A minibinder for a leucine-rich repeat protein from Ruminococcus

The target is a leucine-rich repeat protein from Ruminococcus, or possibly one domain of it.

Target sequence: MGHRAFENCSALETITIPNSVTSILESAFDGCKNLTIMGYKNSVAENYAKENEINFIELIKKIITGDADENEIVDINDVTYLQRHIAGNKNTDELPLIDESNKDVFESVDLNKDGKLDVQDVTLLQQLIAGNKE

Starting binder: SLRKKRKARKILKEQLNHARKIPGEDYHEVVLETNKLFLKSFLDDPEEVEEMFKEFKKEVEKIKEELKQ

Computed backbone of the complex, before any changes:
Amino acid sequence: MGHRAFENCSALETITIPNSVTSILESAFDGCKNLTIMGYKNSVAENYAKENEINFIELIKKIITGDADENEIVDINDVTYLQRHIAGNKNTDELPLIDESNKDVFESVDLNKDGKLDVQDVTLLQQLIAGNKE
Amino acid sequence: SLRKKRKARKILKEQLNHARKIPGEDYHEVVLETNKLFLKSFLDDPEEVEEMFKEFKKEVEKIKEELKQ
Repeated sequence: MGHRAFENCSALETITIPNSVTSILESAFDGCKNLTIMGYKNSVAENYAKENEINFIELIKKIITGDADENEIVDINDVTYLQRHIAGNKNTDELPLIDESNKDVFESVDLNKDGKLDVQDVTLLQQLIAGNKE
Repeated sequence: SLRKKRKARKILKEQLNHARKIPGEDYHEVVLETNKLFLKSFLDDPEEVEEMFKEFKKEVEKIKEELKQ
């Protein structure tokens, strides 16, 4: 009978485990025989799924041209994010707002393809947004 | 064209809304530089570019002063 957390959860088919989860108790999904875990590559979720022979589906962030803040929407918030990055603002971890070592993200905002993120990319992003609104 | 002017004013208004909420002289200077380039590239009439940017810069300077208080 007993069923706490996800014990005896045969009806649970999928669960998304975000990167903010840093640990999963070994018995968290015991008895979930139909479960698929959705999470990011090299995450705690992927490790748990592989260690426990649970199906794992990798979530892939969609790379969209101009999506500077990586929320999958291209709008004026992306212009501000890029402006702040160029100005040298940092996130709460004191890291750059845009990880220029991530080639997919970098190329999505290097709109003039000159190999650097600067004011010209902001101008092109603003043009893109202005054209998309019609 | 009148349509381009309306689109440009909307973008500038949204930029001002963000500038009011986010302090930092370096950020505000990038805002000024990028929007000047945007207006030059987006609008056809140089006089409109200069007029719109002059108005925009005035508003950004006002925001910078308000954030000091």

All structures and binding outcomes here are computed predictions, not measurements.

The outcome of the first step, I11L/E33D/F42K, is a predicted loss of binding. In the starting binder, Ile11 and Phe42 rest against target Ala130, and Glu33 against target Val119. The variant cannot be placed reliably on the target. Putting a charge beside Ala130 may be costly, but no mutation is isolated. The starting design remains the current lead.

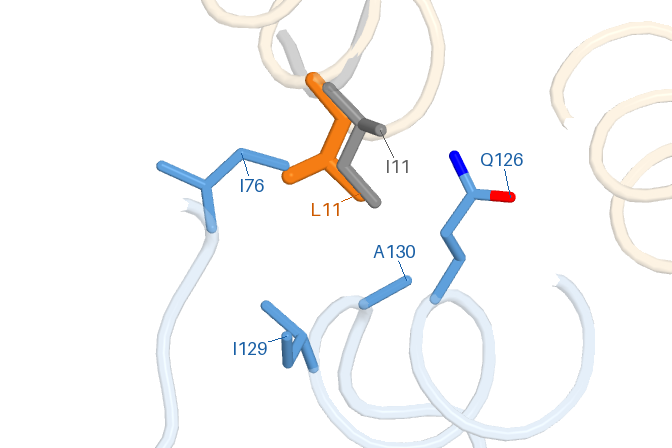
I11L near target Ile76, Gln126, Ile129 and Ala130, with the old side chain gray, the new one orange and target residues blue. The close-ups each come from a single predicted structure, whose polar contacts are dashed; the text goes by what most predictions agree on, which may be fewer bonds.

Next is D26N/Y27R/L37F: predicted binding deteriorates sharply. Binder Tyr27 originally lies across target Thr80, Gln83 and Arg84, Leu37 meets target Val119 and Thr123, and Asp26 grazes target Ala87. No dependable bound arrangement emerges, though an arginine at position 27 could plausibly repel target Arg84.

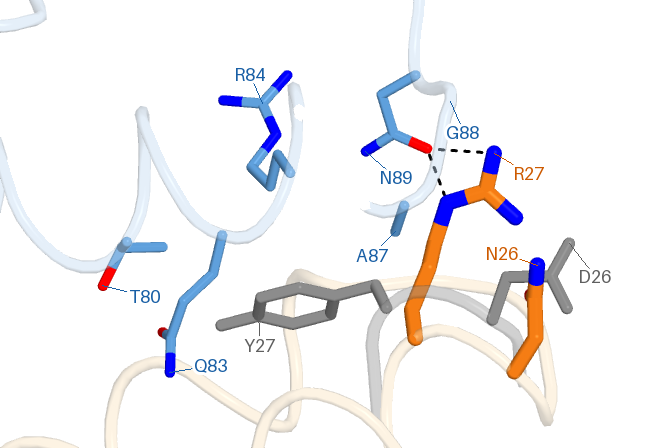
Y27R and D26N near target Thr80, Gln83, Arg84 and Ala87.

The V30I/T34S variant shows reduced predicted binding. Binder Val30 sits against target Gln83, Ile86 and Ala87, while Thr34 hydrogen-bonds to target Gln83 and touches Val119 and Val122. Serine keeps the hydroxyl but lacks threonine's methyl, so lost packing is a possible cause, although the variant's placement is uncertain.

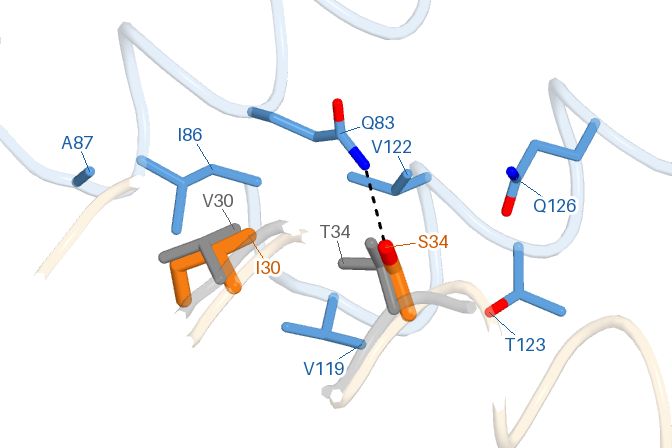
T34S and V30I near target Gln83, Ile86, Val119 and Val122.

The outcome of E14L/V30I/F42Y is a predicted gain in binding, and the variant becomes the current lead. Each binder position keeps its target partners: Ile76 for Leu14; Gln83, Ile86 and Ala87 for Ile30; and Ala130 for Tyr42. Leucine probably suits nonpolar Ile76 better than glutamate does, though the credit cannot be divided. The tolerance of V30I here casts suspicion on T34S in the previous step.

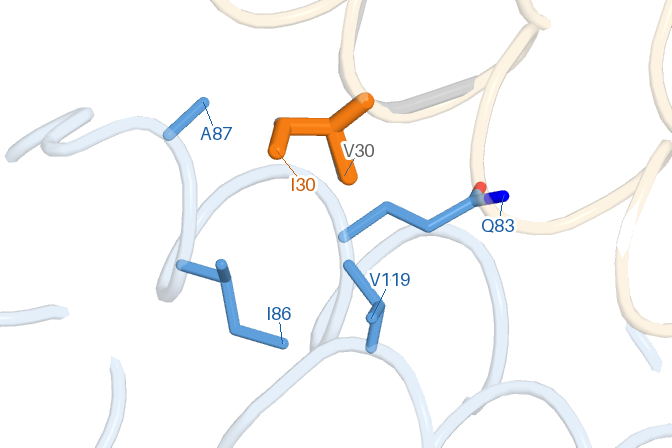
V30I near target Gln83, Ile86, Ala87 and Val119.

With I22V/S41N/Y42W, predicted binding falls below that of the current lead. Binder Val22 still meets target Arg84, Asn41 retains the hydrogen bond to target Gln127, and Trp42 reaches target Gly131 as well as Ala130. Elsewhere, binder Lys7 gains a hydrogen bond to the backbone of target Asn132, but Leu37 leaves target Val119. That lost nonpolar contact may outweigh the additions.

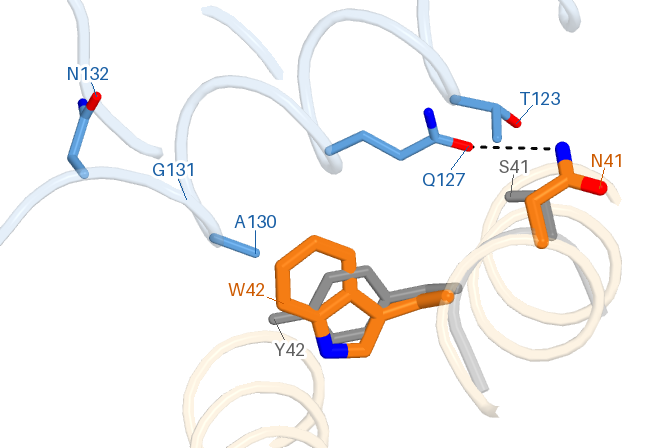
Y42W and S41N near target Gln127, Ala130 and Gly131.

The R9L/S41N/K62R variant shows improved predicted binding and becomes the current lead. Binder positions 9 and 62 have no lasting contact with the target before or after. Position 41 gives up its hydrogen bond to target Gln127 and now only brushes that residue and Thr123. The contacts do not explain the gain.

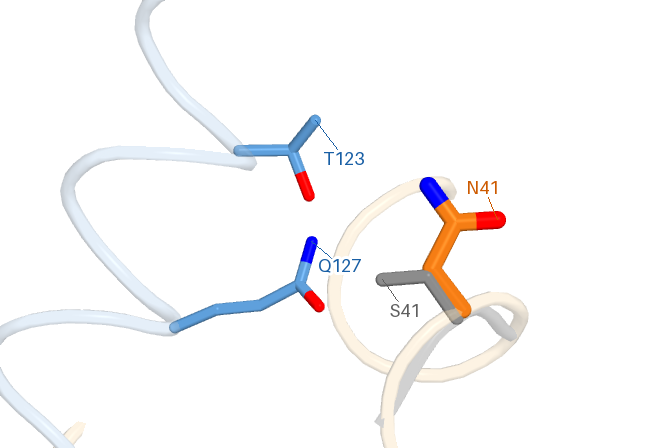
S41N near target Thr123 and Gln127.

The outcome of K7H/E33V/L37S is a large predicted loss of binding. Binder Lys7 only skims target Ala130 and Gly131, whereas His7 leans on target Lys133. Val33 preserves the contact with target Val119. Ser37 stays against target Thr123 and adds a hydrogen bond to it but no longer reaches Val119, and binder Ile11 parts from target Ile76. The new polar bond seems a poor exchange for hydrophobic packing.

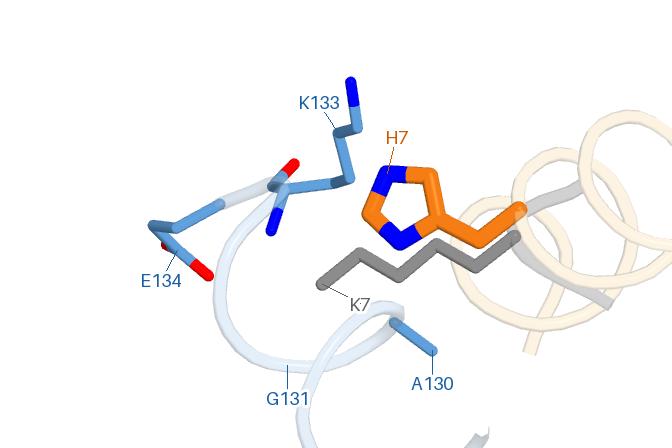
K7H near target Ala130, Gly131, Lys133 and Glu134.

Next is K7E/I22M/E33D: predicted binding drops steeply. Binder Met22 adds target Thr80 to the existing Arg84 contact, and position 7 remains marginal. The shorter Asp33, however, scarcely reaches target Val119, and binder His18 loses a hydrogen bond to target Asn77. Either change could contribute, as could the charge reversal at position 7.

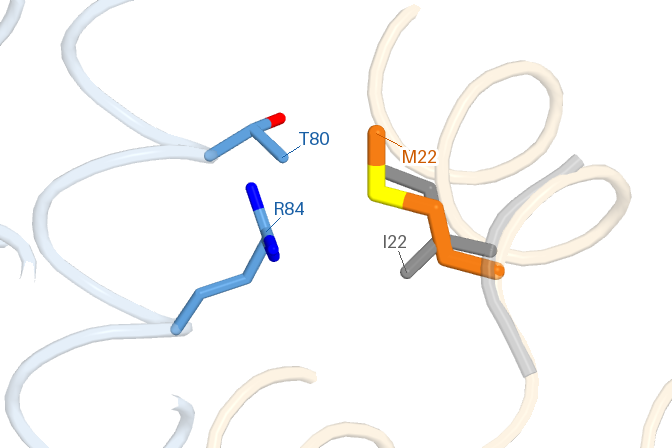
I22M near target Thr80 and Arg84.

The I11Y/I30K variant shows greatly reduced predicted binding. In the current lead, Ile11 fits against target Ile76 and Ile129, and Ile30 against target Gln83, Ile86 and Ala87. The variant has no reliable bound structure, but a bulky phenol and a charged amine are probably ill suited to these largely nonpolar sites.

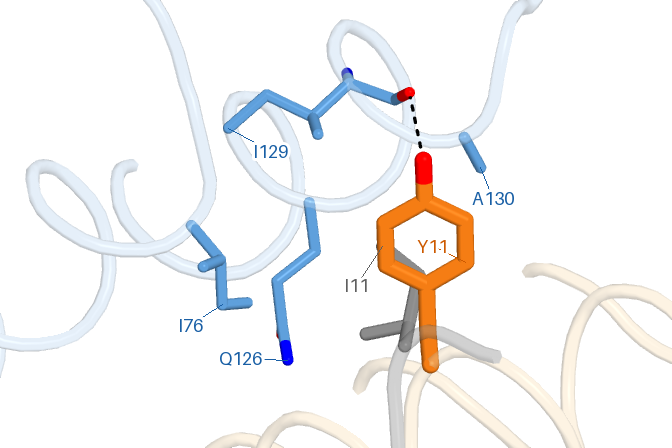
I11Y near target Ile76, Gln126, Ile129 and Ala130.

The outcome of K7E/F38L is a large loss of modelled binding. Binder Phe38 spreads over target Gln126, Gln127 and Ala130 and makes a backbone hydrogen bond to Thr123, whereas Leu38 merely rests against Thr123. Binder Ile11, Ile22 and Tyr42 also lose target Ile76, Arg84 and Ala130, respectively. The ring may help seat the whole interface, although K7E, despite its faint contact, appears in both this loss and an earlier one.

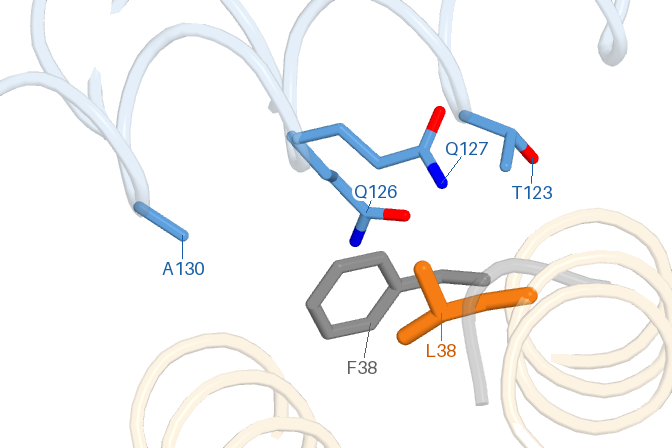
F38L near target Thr123, Gln126, Gln127 and Ala130.

With R3E/Q15R/Y27Q, predicted binding deteriorates severely. In the current lead, Arg3 has no steady partner, Gln15 touches target Ile76 and hydrogen-bonds to Gln83, and Tyr27 covers target Thr80, Gln83 and Arg84. The new contacts cannot be assigned with confidence. Crowding at position 15 and removal of the ring at 27 are both plausible causes.

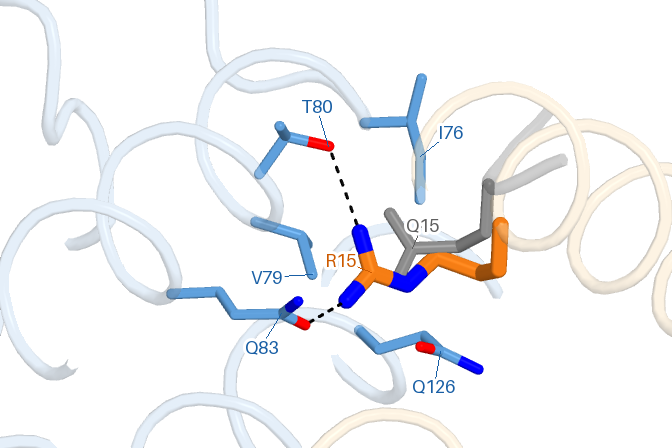
Q15R near target Ile76, Thr80, Gln83 and Gln126.

The L14Y/Y27M/L37N variant shows much weaker predicted binding. It enlarges the binder residue on target Ile76, removes the ring beside target Arg84, and makes the partner of target Val119 polar. With no trustworthy placement for the variant, the harm cannot be traced to any one of these.

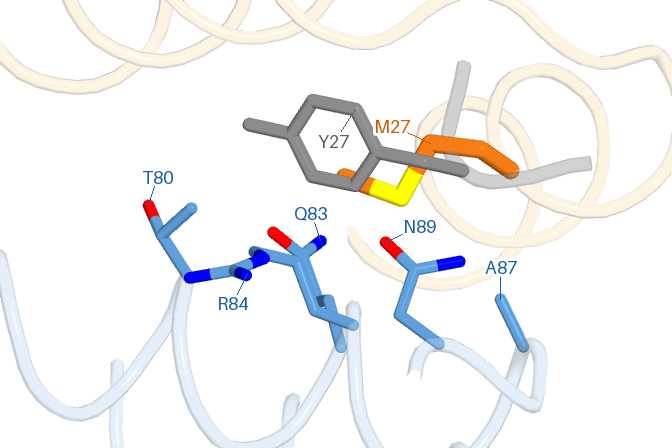
Y27M near target Thr80, Gln83, Arg84 and Ala87.

The outcome of R3F/N41S/Y42F is a large predicted loss of binding. Binder position 3 still lacks a steady partner, Ser41 recovers its hydrogen bond to target Gln127, and Phe42 meets target Ala130 as tyrosine does. These contacts do not account for the drop, but restoring a hydrogen bond evidently need not improve a design.

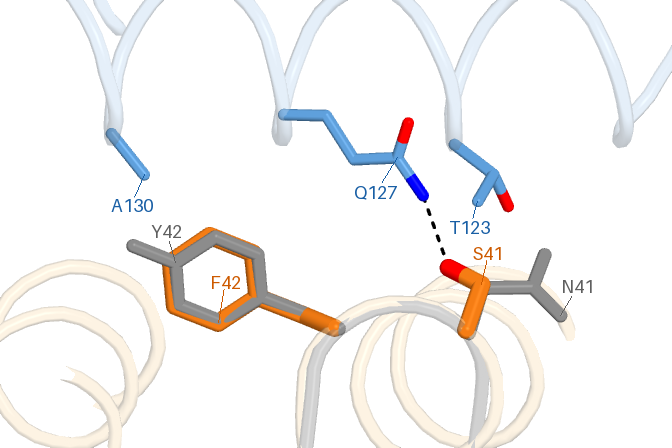
Y42F and N41S near target Thr123, Gln127 and Ala130.

Next is Y27R/L37I: predicted binding falls far below that of the current lead. The binder again trades its ring on target Thr80, Gln83 and Arg84 for a positive charge, while the side chain facing target Val119 and Thr123 changes its branching. Placement is uncertain, as in every variant that replaces Tyr27. This suggests that the tyrosine matters, although it is never changed alone.

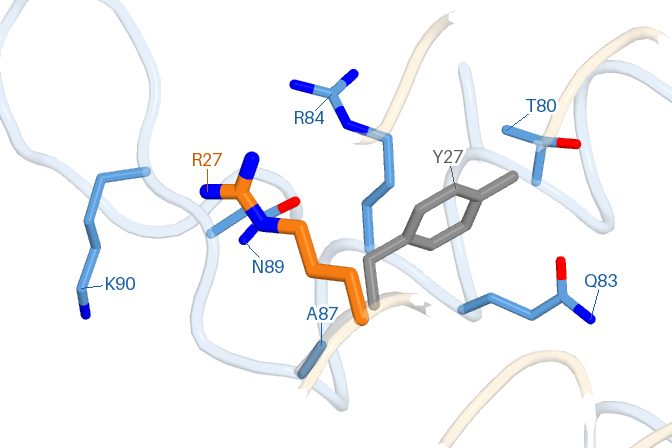
Y27R, with the variant laid onto the earlier design's pose, near target Thr80, Gln83 and Arg84.

The R3F/E55N variant shows improved predicted binding and becomes the current lead. Where Arg3 has no steady contact, binder Phe3 lies against target Glu134, and Tyr42 gains a hydrogen bond to the backbone of target Gly131. Binder position 55 stays out of contact. Better seating at this edge may explain the gain. The result also points to N41S or Y42F as the likelier cause of the earlier loss involving R3F.

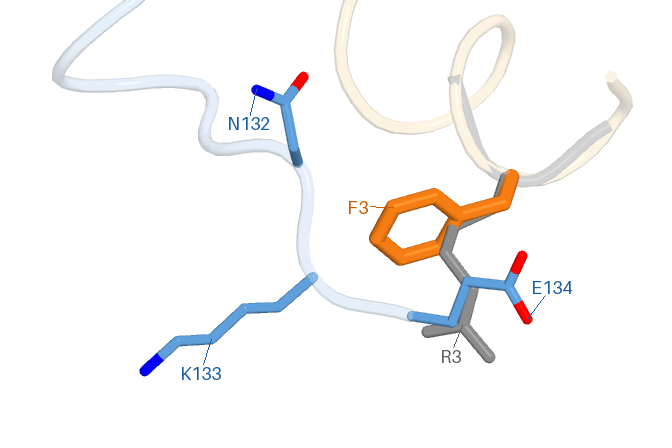
R3F near target Asn132, Lys133 and Glu134.

With N17D/K21E, predicted binding holds about steady, and the current lead is kept. Neither binder position engages the target consistently before or after, which probably explains why the added negative charge matters little.

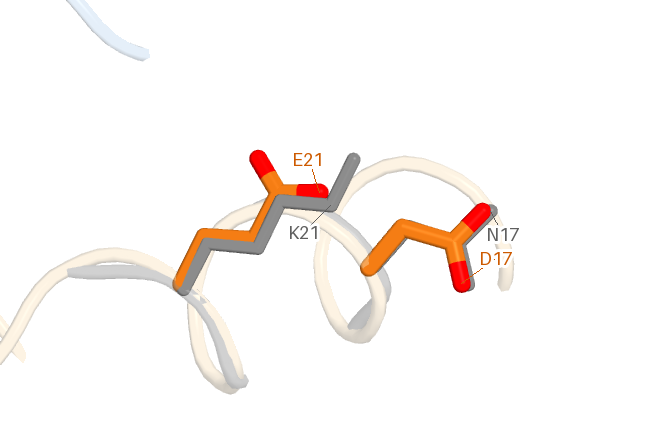
N17D and K21E, with no target residue close enough to be drawn.

The best design overall combines E14L/V30I/F42Y, R9L/S41N/K62R and R3F/E55N. It is predicted to bind far better than the starting design, and its interface is modelled with confidence.

Final binder: SLFKKRKALKILKLQLNHARKIPGEDYHEIVLETNKLFLKNYLDDPEEVEEMFKNFKKEVERIKEELKQ

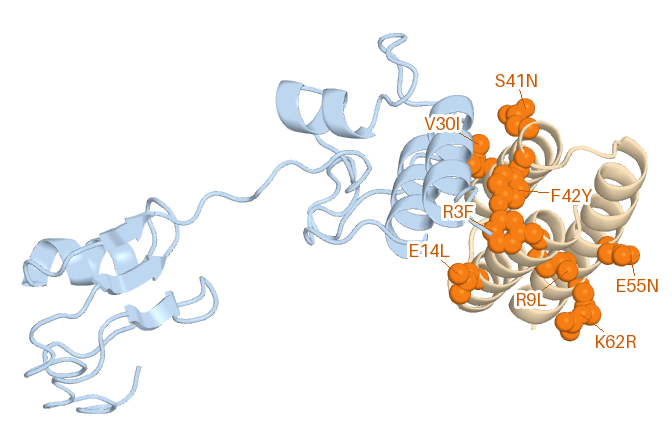
The final complex, with the target pale blue, the binder pale orange and side chains that differ from the start as orange spheres.

The predictions favor a binder whose first two helices cover the target's nonpolar helical surface with well-fitted side chains. Aliphatic binder residues do much of this: Ile11 and Leu14 on target Ile76, Ile30 on target Ile86 and Ala87, and Leu37 on target Val119 and Thr123. Aromatic rings are favored at binder position 27, across target Thr80, Gln83 and Arg84, and at 38, across target Gln126, Gln127 and Ala130. At the edge, binder Tyr42 offers both packing and a hydrogen bond, and Phe3 meets target Glu134.

The favored design also keeps polar side chains where the target offers partners: binder His18 for target Asn77 and Thr80, binder Gln15 and Thr34 for target Gln83, and binder Gln15 and Asn35 for target Gln126. Because mutations always come in groups, these preferences remain inferences. Within that limit, the predictions argue against removing the rings at binder positions 27 and 38, shortening the side chains at 33 and 34, and placing charged, polar or oversized residues at 11, 30 and 37.